Side-chain swaps in a minibinder against a cupin domain

The target is Cupin type-2 domain-containing protein.

Target sequence: MIIRDYRFLPVTEEGAEDTEKVVLIGEEEGASNFIMRVFRIIPGGFTPYHKHNWEHEVYVLRGEGTVKIAGKSEPIKQRDAVFIPPNIKHQFINTGNEILEFICVVPARKP

Starting minibinder: GDEDDDDIMARLRREFARTGRVDFRPYIRRSPVLRRALQRAIRRYRRRYPPGDDDDDDDDALLFALALRAARRAALAAR

In silico complex, binder last:
């Protein structure tokens, strides 16, 4: 199965600004272990500063920005991989001048 | 010559990239529109994430992002 036609939708969770996401591969596609999502953040936008009891595996597709993990900020750019452990507060922030886009894989079965 | 808000934000982005720090004070005195937009953005952020005693973290990236967003919104509103 090839996924070609998909639509980004605004992230409406409070604390997000100018962020969109799409679930590319998840339950509808029959994925039972991993959910593949893509995020887009325009300059000055950000995801909520929050945590979950599952990990995130992130790969930056485009642009540059900053990730805040457990209170410490680190620059990120295209081709960087980011691991977010369970129960660690994190936030992705577009501190660059172009769209920040990344793949984010999470477990399908959340504890 | 006079600087517009886009030039100010470009300077702040370069300073942030170089130092990891950002200081808006020299710039917000010269741009009342940017100052008001930034103040609104900070108030909105602080309502969602009130200052906490257990979060002594680096906020400069977020403050820069809020300023960039505020400047862009102020520029759109002026059109």
């Amino acid at each position: 199965m090839i996924i070609r036609d998909y639509r980004f939708l605004p992230v409406t969770e409070e604390g997000a600004e100018d962020t969109e996401k799409v679930v590319l591969i998840g339950e509808e596609e029959g994925a039972s272990n991993f959910i593949m999502r893509v995020f887009r953040i325009i300059p000055g936008g950000f995801t909520p500063y929050h945590k979950h009891n599952w990990e995130h595996e992130v790969y930056v597709l485009r642009g540059e920005g900053t990730v805040k993990i457990a209170g410490k900020s680190e620059p990120i750019k295209q081709r960087d991989a980011v691991f977010i452990p369970p129960n660690i507060k994190h936030q992705f922030i577009n501190t660059g001048n172009e769209i920040l886009e990344f793949i984010c894989v999470v477990p399908a079965r959340k504890p | 010559g006079d600087e517009d808000d886009d030039d100010i934000m470009a300077r702040l982005r370069r300073e942030f990239a170089r130092t990891g720090r950002v200081d808006f004070r020299p710039y917000i005195r010269r741009s009342p529109v940017l100052r008001r937009a930034l103040q609104r953005a900070i108030r909105r952020y602080r309502r969602r994430y009130p200052p906490g005693d257990d979060d002594d973290d680096d906020d400069d990236a977020l403050l820069f992002a809020l300023a960039l967003r505020a400047a862009r919104r102020a520029a759109l509103a002026a059109r």

All structures and binding outcomes here are computed predictions, and none comes from an assay.

Where R13M/R72H is made, predicted affinity slips below that of the starting design, our first reference. In the reference, binder Arg13 rests against target Gly96 and Asn97, while binder Arg72 forms a salt bridge with target Asp18 and a hydrogen bond to the backbone of target Pro43. Histidine is shorter and mostly uncharged, so it may be a poor substitute, but the variant has no reliable pose in which to check.

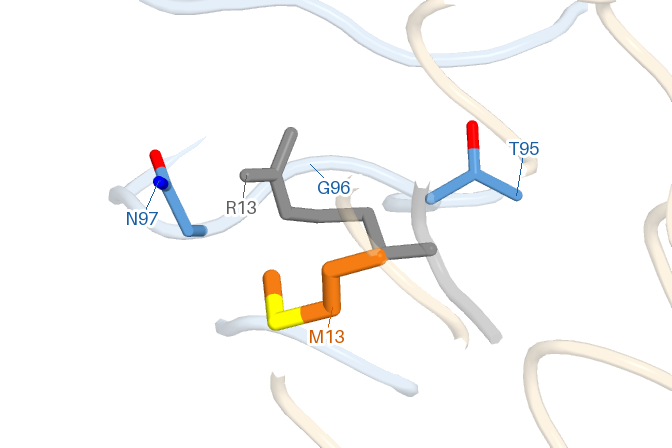
R13M is shown near target Thr95, Gly96 and Asn97, with the old side chain gray, the new one orange and target residues blue. Only one of the repeated predictions is pictured each time, with dashes for its possible hydrogen bonds; only those that persist from model to model count as bonds in the text.

With Y49W/L62S, the binder is predicted to be far looser than the reference and has no dependable placement. Binder Tyr49 had touched target Gly15 and the target's own Tyr49, hydrogen bonding to the latter's backbone, and binder Leu62 had covered target Phe46. Tryptophan lacks the hydroxyl and serine offers little nonpolar surface, so either swap could be costly.

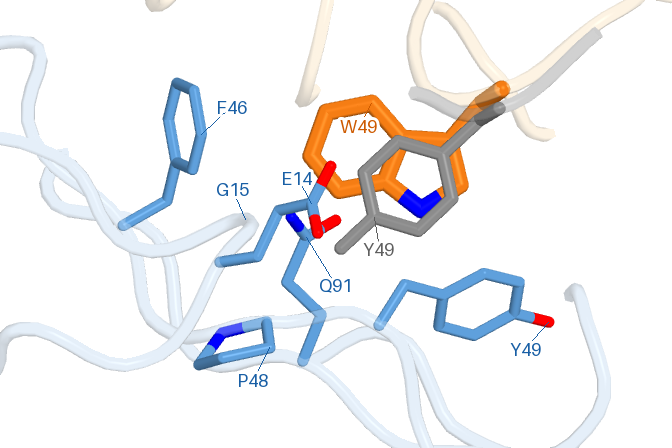
Y49W is shown with target residues including Gly15, Pro48 and Tyr49.

Here Y49L/A61Y lowers predicted binding, and the pose is again uncertain. Leucine has no hydroxyl to offer the target backbone, while a large ring replaces the methyl group that binder Ala61 had set against target Thr66. Lost hydrogen bonding and crowding are both plausible causes.

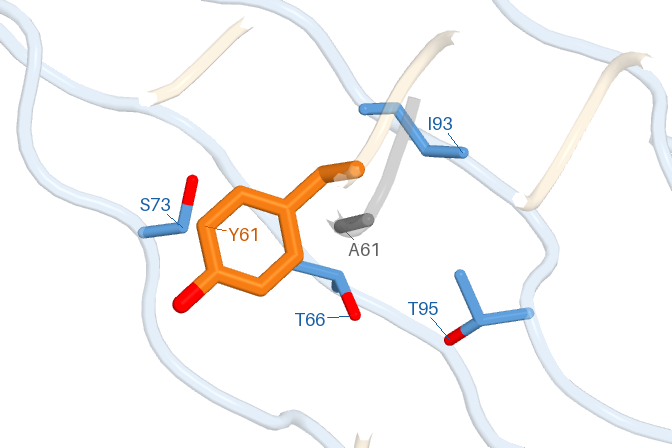
A61Y is shown with target Thr66, Ser73, Ile93 and Thr95.

P50V/D58E/R72L makes computed binding much weaker, with no trustworthy complex. Binder Asp58 had used its backbone to hydrogen bond with target Gly71 and Ser73, an arrangement that depends on loop shape. Binder Pro50 has no lasting target contact but may help set that shape. Leucine at binder position 72 also removes the charge that paired with target Asp18.

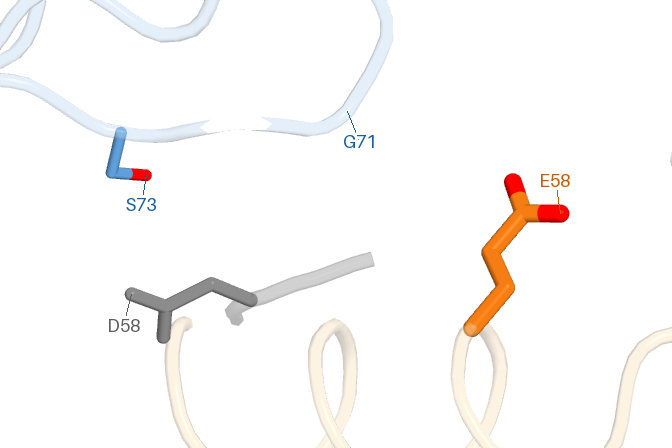
D58E is shown near target Gly71 and Ser73, with the variant laid onto the earlier design's pose.

Carrying A37L/D57E, the binder is predicted to bind better, and this variant becomes the reference. Binder Glu57 keeps the salt bridge to target Lys68 and lies against target Tyr49, where aspartate had made a hydrogen bond. Binder Leu37 has no steady target partner, while binder Leu68 gains contact with target Thr95. The longer acid may fit better, though its effect cannot be separated from that of A37L.

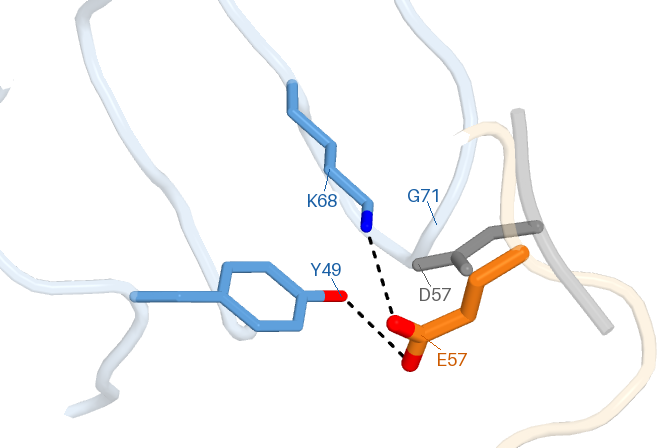
D57E is shown with target Tyr49, Lys68 and Gly71.

Where R13L/F16L is made, modelled affinity falls. Binder Arg13 had bonded to the backbone of target Gly96 and touched target Asn97, and binder Phe16 had leaned on target Thr95. Neither leucine holds a contact, which suggests that the first helix loses its purchase on this target loop. A salt bridge between binder Arg44 and target Glu17 also disappears.

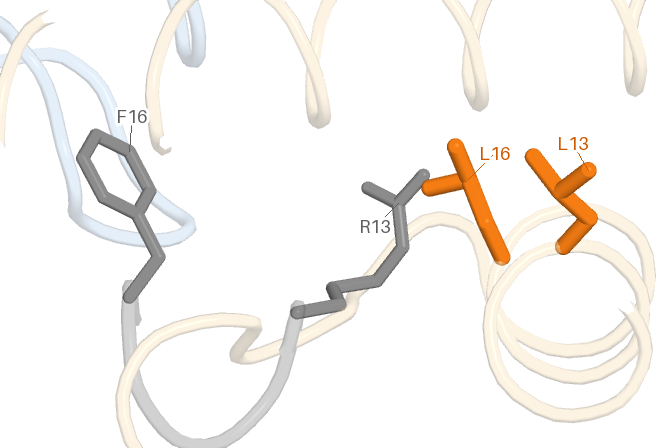
R13L/F16L is shown with the old binder laid onto the new pose and no target residue close enough to draw.

The R13L/A65G variant is expected to bind far more loosely than the reference, and it cannot be placed with confidence. Leucine lacks the polar groups that arginine presented near target Gly96. Glycine removes the methyl group that binder Ala65 laid on target Gly44, and its flexibility may also weaken the fourth helix.

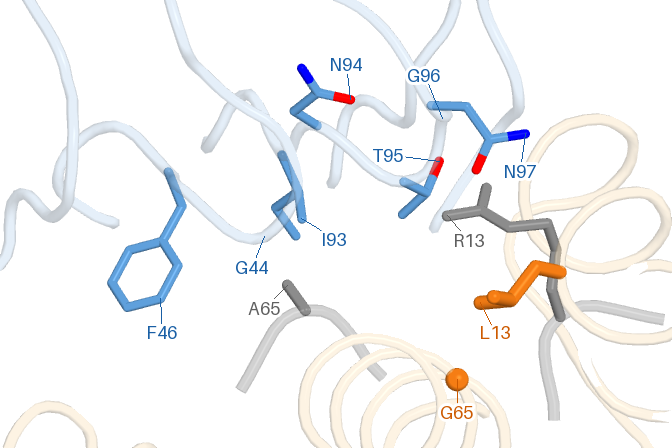
R13L/A65G is shown with target residues including Gly44, Phe46, Gly96 and Asn97.

Here Y49M/A61I sharply lowers predicted binding and leaves no credible pose. Methionine has neither the ring nor the hydroxyl that the binder had presented to target Tyr49, and branched isoleucine may be too bulky beside target Thr66. As in Y49L/A61Y, both positions change together, so neither can take the blame alone.

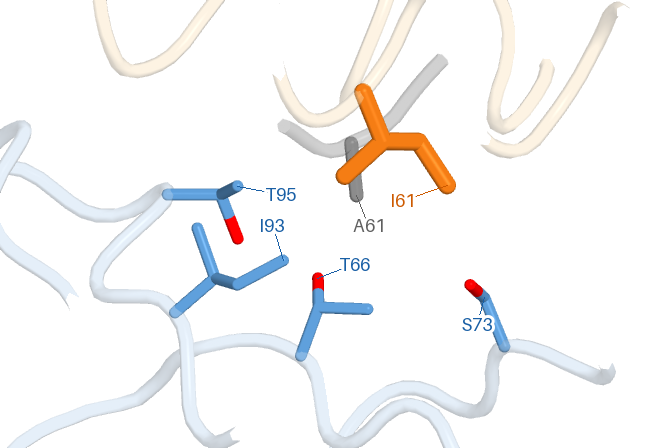
A61I is shown with target Thr66, Ser73, Ile93 and Thr95.

L34F/R48V/L76A makes predicted binding much stronger, and all three swaps enter the reference. Binder Val48 touches target Glu14 as arginine did, so that contact needs no positive charge. Binder Tyr45 gains a hydrogen bond to target Gln91 and binder Tyr49 now meets target Pro48, while binder Leu68 leaves target Thr95. Binder positions 34 and 76 have no steady target contact before or after. The swaps may together seat the third helix more favorably.

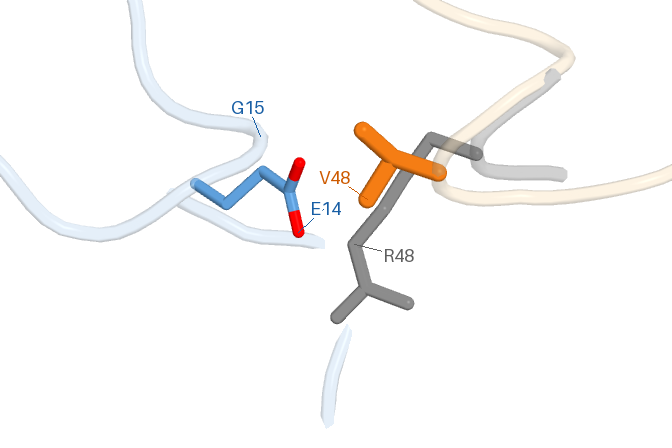
R48V is shown with target Glu14 and Gly15.

Carrying Y49I/D58Q, the binder is computed to bind far worse than the reference. Binder Ile49 still touches target Tyr49 but loses the backbone hydrogen bond and the contacts with target Gly15 and Pro48. Binder Gln58 keeps none of aspartate's bonds to target Lys68, Gly71 and Ser73. The unchanged binder Glu57 also loses contacts, including the hydrogen bond it now makes to target Tyr49 in the reference, suggesting that the disturbance spreads along the loop.

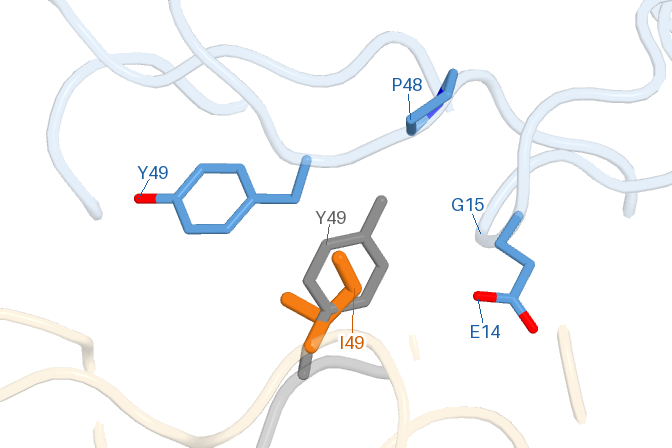
Y49I is shown with target Glu14, Gly15, Pro48 and Tyr49.

Where R44Q/Y45R is made, predicted affinity drops steeply. Neutral binder Gln44 gives up the salt bridge to target Glu17. Binder Tyr45 had lain against target Phe46 and bonded to target Gln91, whereas arginine puts a positive charge near target Lys68, probably causing repulsion. Binder Tyr49 and Glu57 lose contacts too, and a new salt bridge from binder Arg47 to target Glu14 does not compensate.

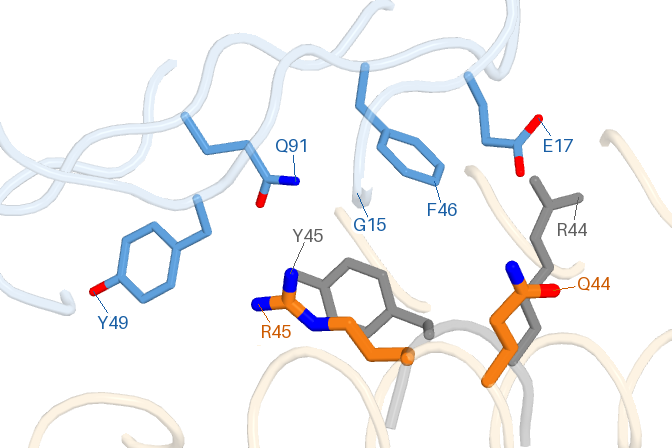
R44Q/Y45R is shown with target residues including Glu17, Phe46 and Gln91.

With T19R/L38F, the binder is predicted to be tighter, and both swaps are carried into the reference. Neither position makes a lasting target contact before or after, and binder Asp58 even loses its backbone hydrogen bond to target Lys68. The contacts do not explain this gain.

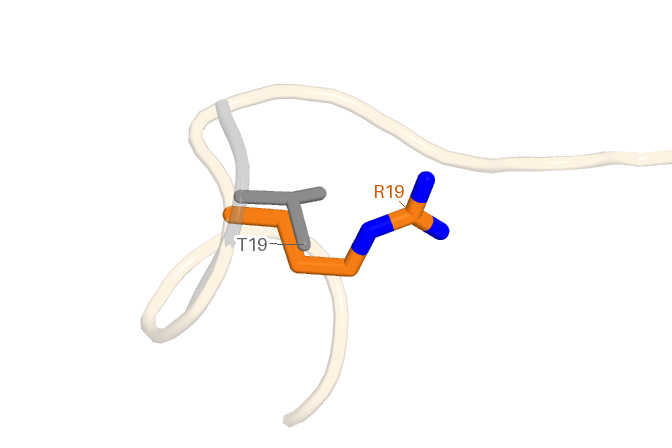
T19R is shown with no target residue close enough to draw.

Here D58Q/R69Y greatly lowers modelled binding. Binder Arg69 had formed salt bridges with target Glu17 and Asp18 and touched target Gly44, whereas tyrosine only rests on Glu17, leaving this acidic patch without a key countercharge. Binder Gln58 again lets go of the target, and binder Glu57 loses its hold on target Tyr49 and Lys68. Both regions probably contribute to the decline.

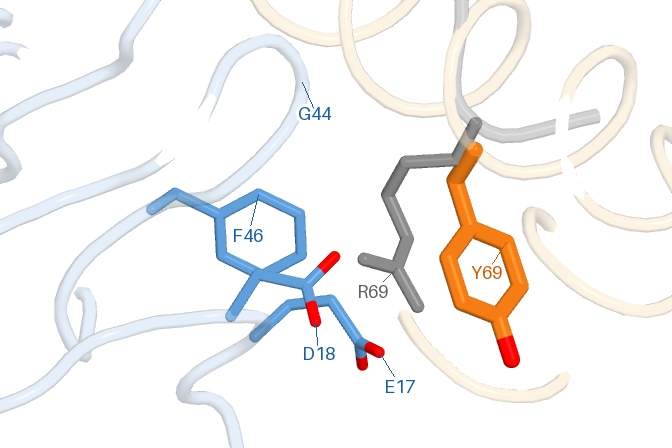
R69Y is shown with target Glu17, Asp18, Gly44 and Phe46.

A65G/L66F makes predicted binding weaker. Binder Phe66 contacts target Phe46 as leucine did, but binder Gly65 only grazes target Gly44. A target glycine allows a close approach that alanine's methyl group seems to suit. That reading fits both variants containing A65G, although neither isolates it.

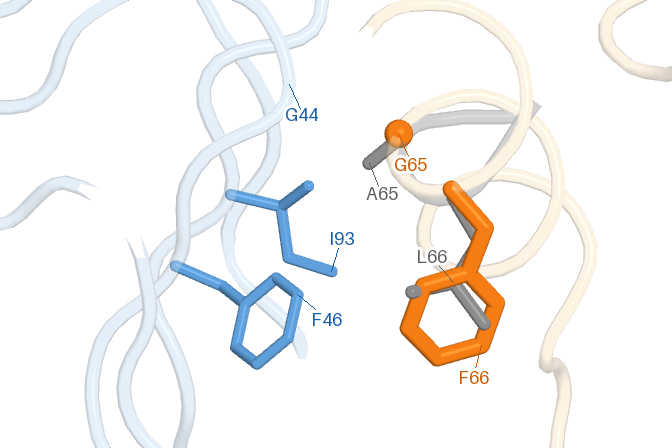
A65G/L66F is shown with target Gly44, Phe46 and Ile93.

Carrying R13Q/L68I, the binder is expected to bind about as well as the reference, which stays unchanged. Binder Ile68 preserves the contact with target Gly44. Binder Gln13 loses the hydrogen bond to target Gly96 and just brushes target Asn97. That bond therefore looks dispensable, and the earlier losses involving binder position 13 may reflect the nonpolar replacements or the accompanying swaps.

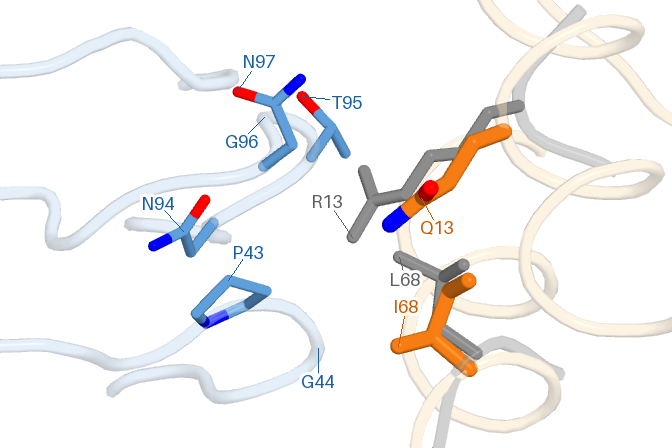
R13Q/L68I is shown with target residues including Gly44, Gly96 and Asn97.

Where E57N/R72V is made, computed affinity falls a long way and the binder shifts on the target. Binder Asn57, shorter and neutral, loses glutamate's bonds to target Lys68 and Tyr49 and scarcely reaches target Gly71. Binder Val72 cannot supply arginine's hydrogen bond to the backbone of target Pro43. Releasing both attachments may explain the movement.

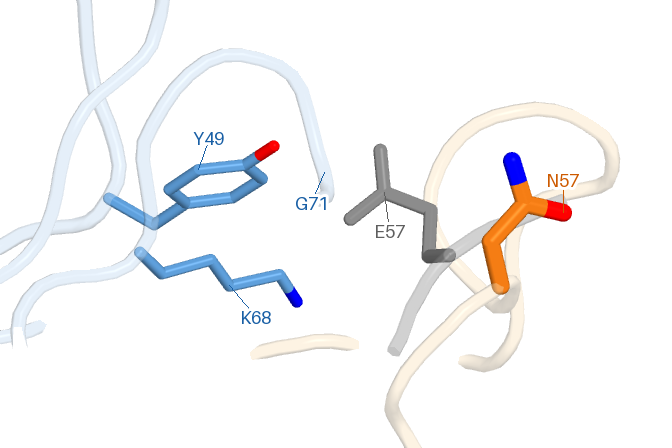
E57N is shown with target Tyr49, Lys68 and Gly71.

The E57D/A61V/R69E variant is predicted to be much looser than the reference. Binder Glu69 faces target Glu17 and Asp18 with a like charge, probably turning attraction into repulsion. Binder Asp57 holds no steady contact, although it did in the starting design, and binder Asp58 loses its backbone bonds to target Gly71 and Ser73. Binder Val61 reaches target Ile93 as well as Thr66, and binder Arg73 pairs with target Glu17, but these additions fall short.

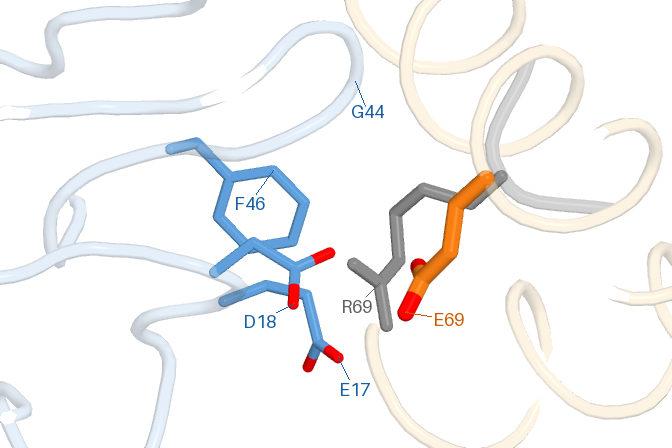
R69E is shown with target Glu17, Asp18, Gly44 and Phe46.

Here V48Y/R72G lowers expected binding by a wide margin. Binder Tyr48 touches target Glu14 and Gly15 just as valine did, while binder Gly72 loses the hydrogen bond to target Pro43 and may loosen its helix. Every variant replacing binder Arg72 fares worse, which points toward that swap without clearing the larger ring at position 48.

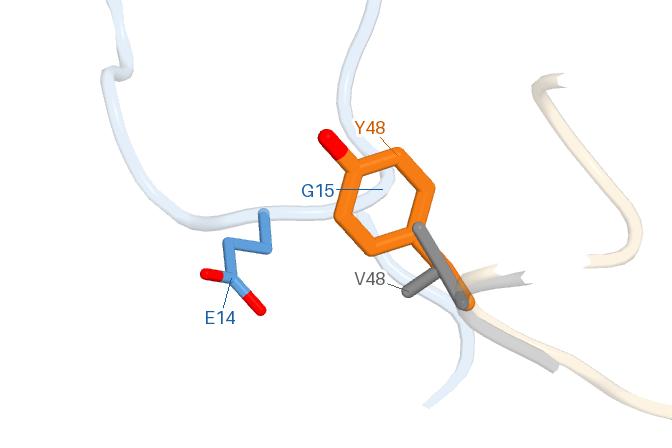
V48Y is shown with target Glu14 and Gly15.

The best design overall carries T19R/L34F/A37L/L38F/R48V/D57E/L76A and is predicted to bind far better than the start, with a confidently modelled interface.

Final sequence: GDEDDDDIMARLRREFARRGRVDFRPYIRRSPVFRRLFQRAIRRYRRVYPPGDDDDEDDDALLFALALRAARRAAAAAR

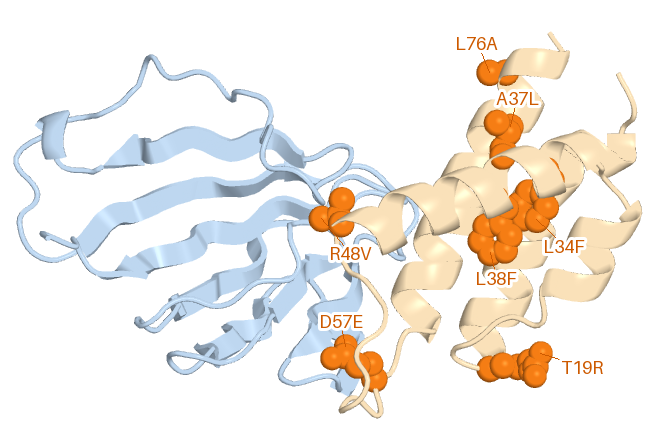
The whole final complex is shown with the target pale blue, the binder pale orange and the side chains that differ from the start as orange spheres.

The predictions favor a binder that matches the target's local charges, though every variant combines swaps and so each preference is an inference. Arginines at binder positions 44 and 69 answer target Glu17, with Arg69 also reaching target Asp18, and binder Arg72 bonds to the backbone of target Pro43. In the binder's acidic loop, Glu57 and Asp59 pair with target Lys68, while Asp58 lays its backbone against target Gly71 and Ser73.

For packing, the predictions favor tyrosines at binder positions 45 and 49, which combine contact with hydrogen bonding at target Phe46, Gln91 and Tyr49. Small alanines suit binder positions 61 and 65, opposite target Thr66 and Gly44. Nonpolar binder residues complete the surface, with Leu62 and Leu66 on target Phe46, Phe16 and Phe64 on target Thr95, Val48 beside target Glu14, and leucine or isoleucine at 68 on target Gly44. Larger nonpolar side chains at binder positions 34, 37 and 38 accompany the gains without steadily touching the target.

The predictions disfavor a positive charge near target Lys68 or a negative one near target Glu17 and Asp18. On the binder, they also argue against added bulk at 61, glycine at 65, and replacing Tyr49, Asp58 or Arg72.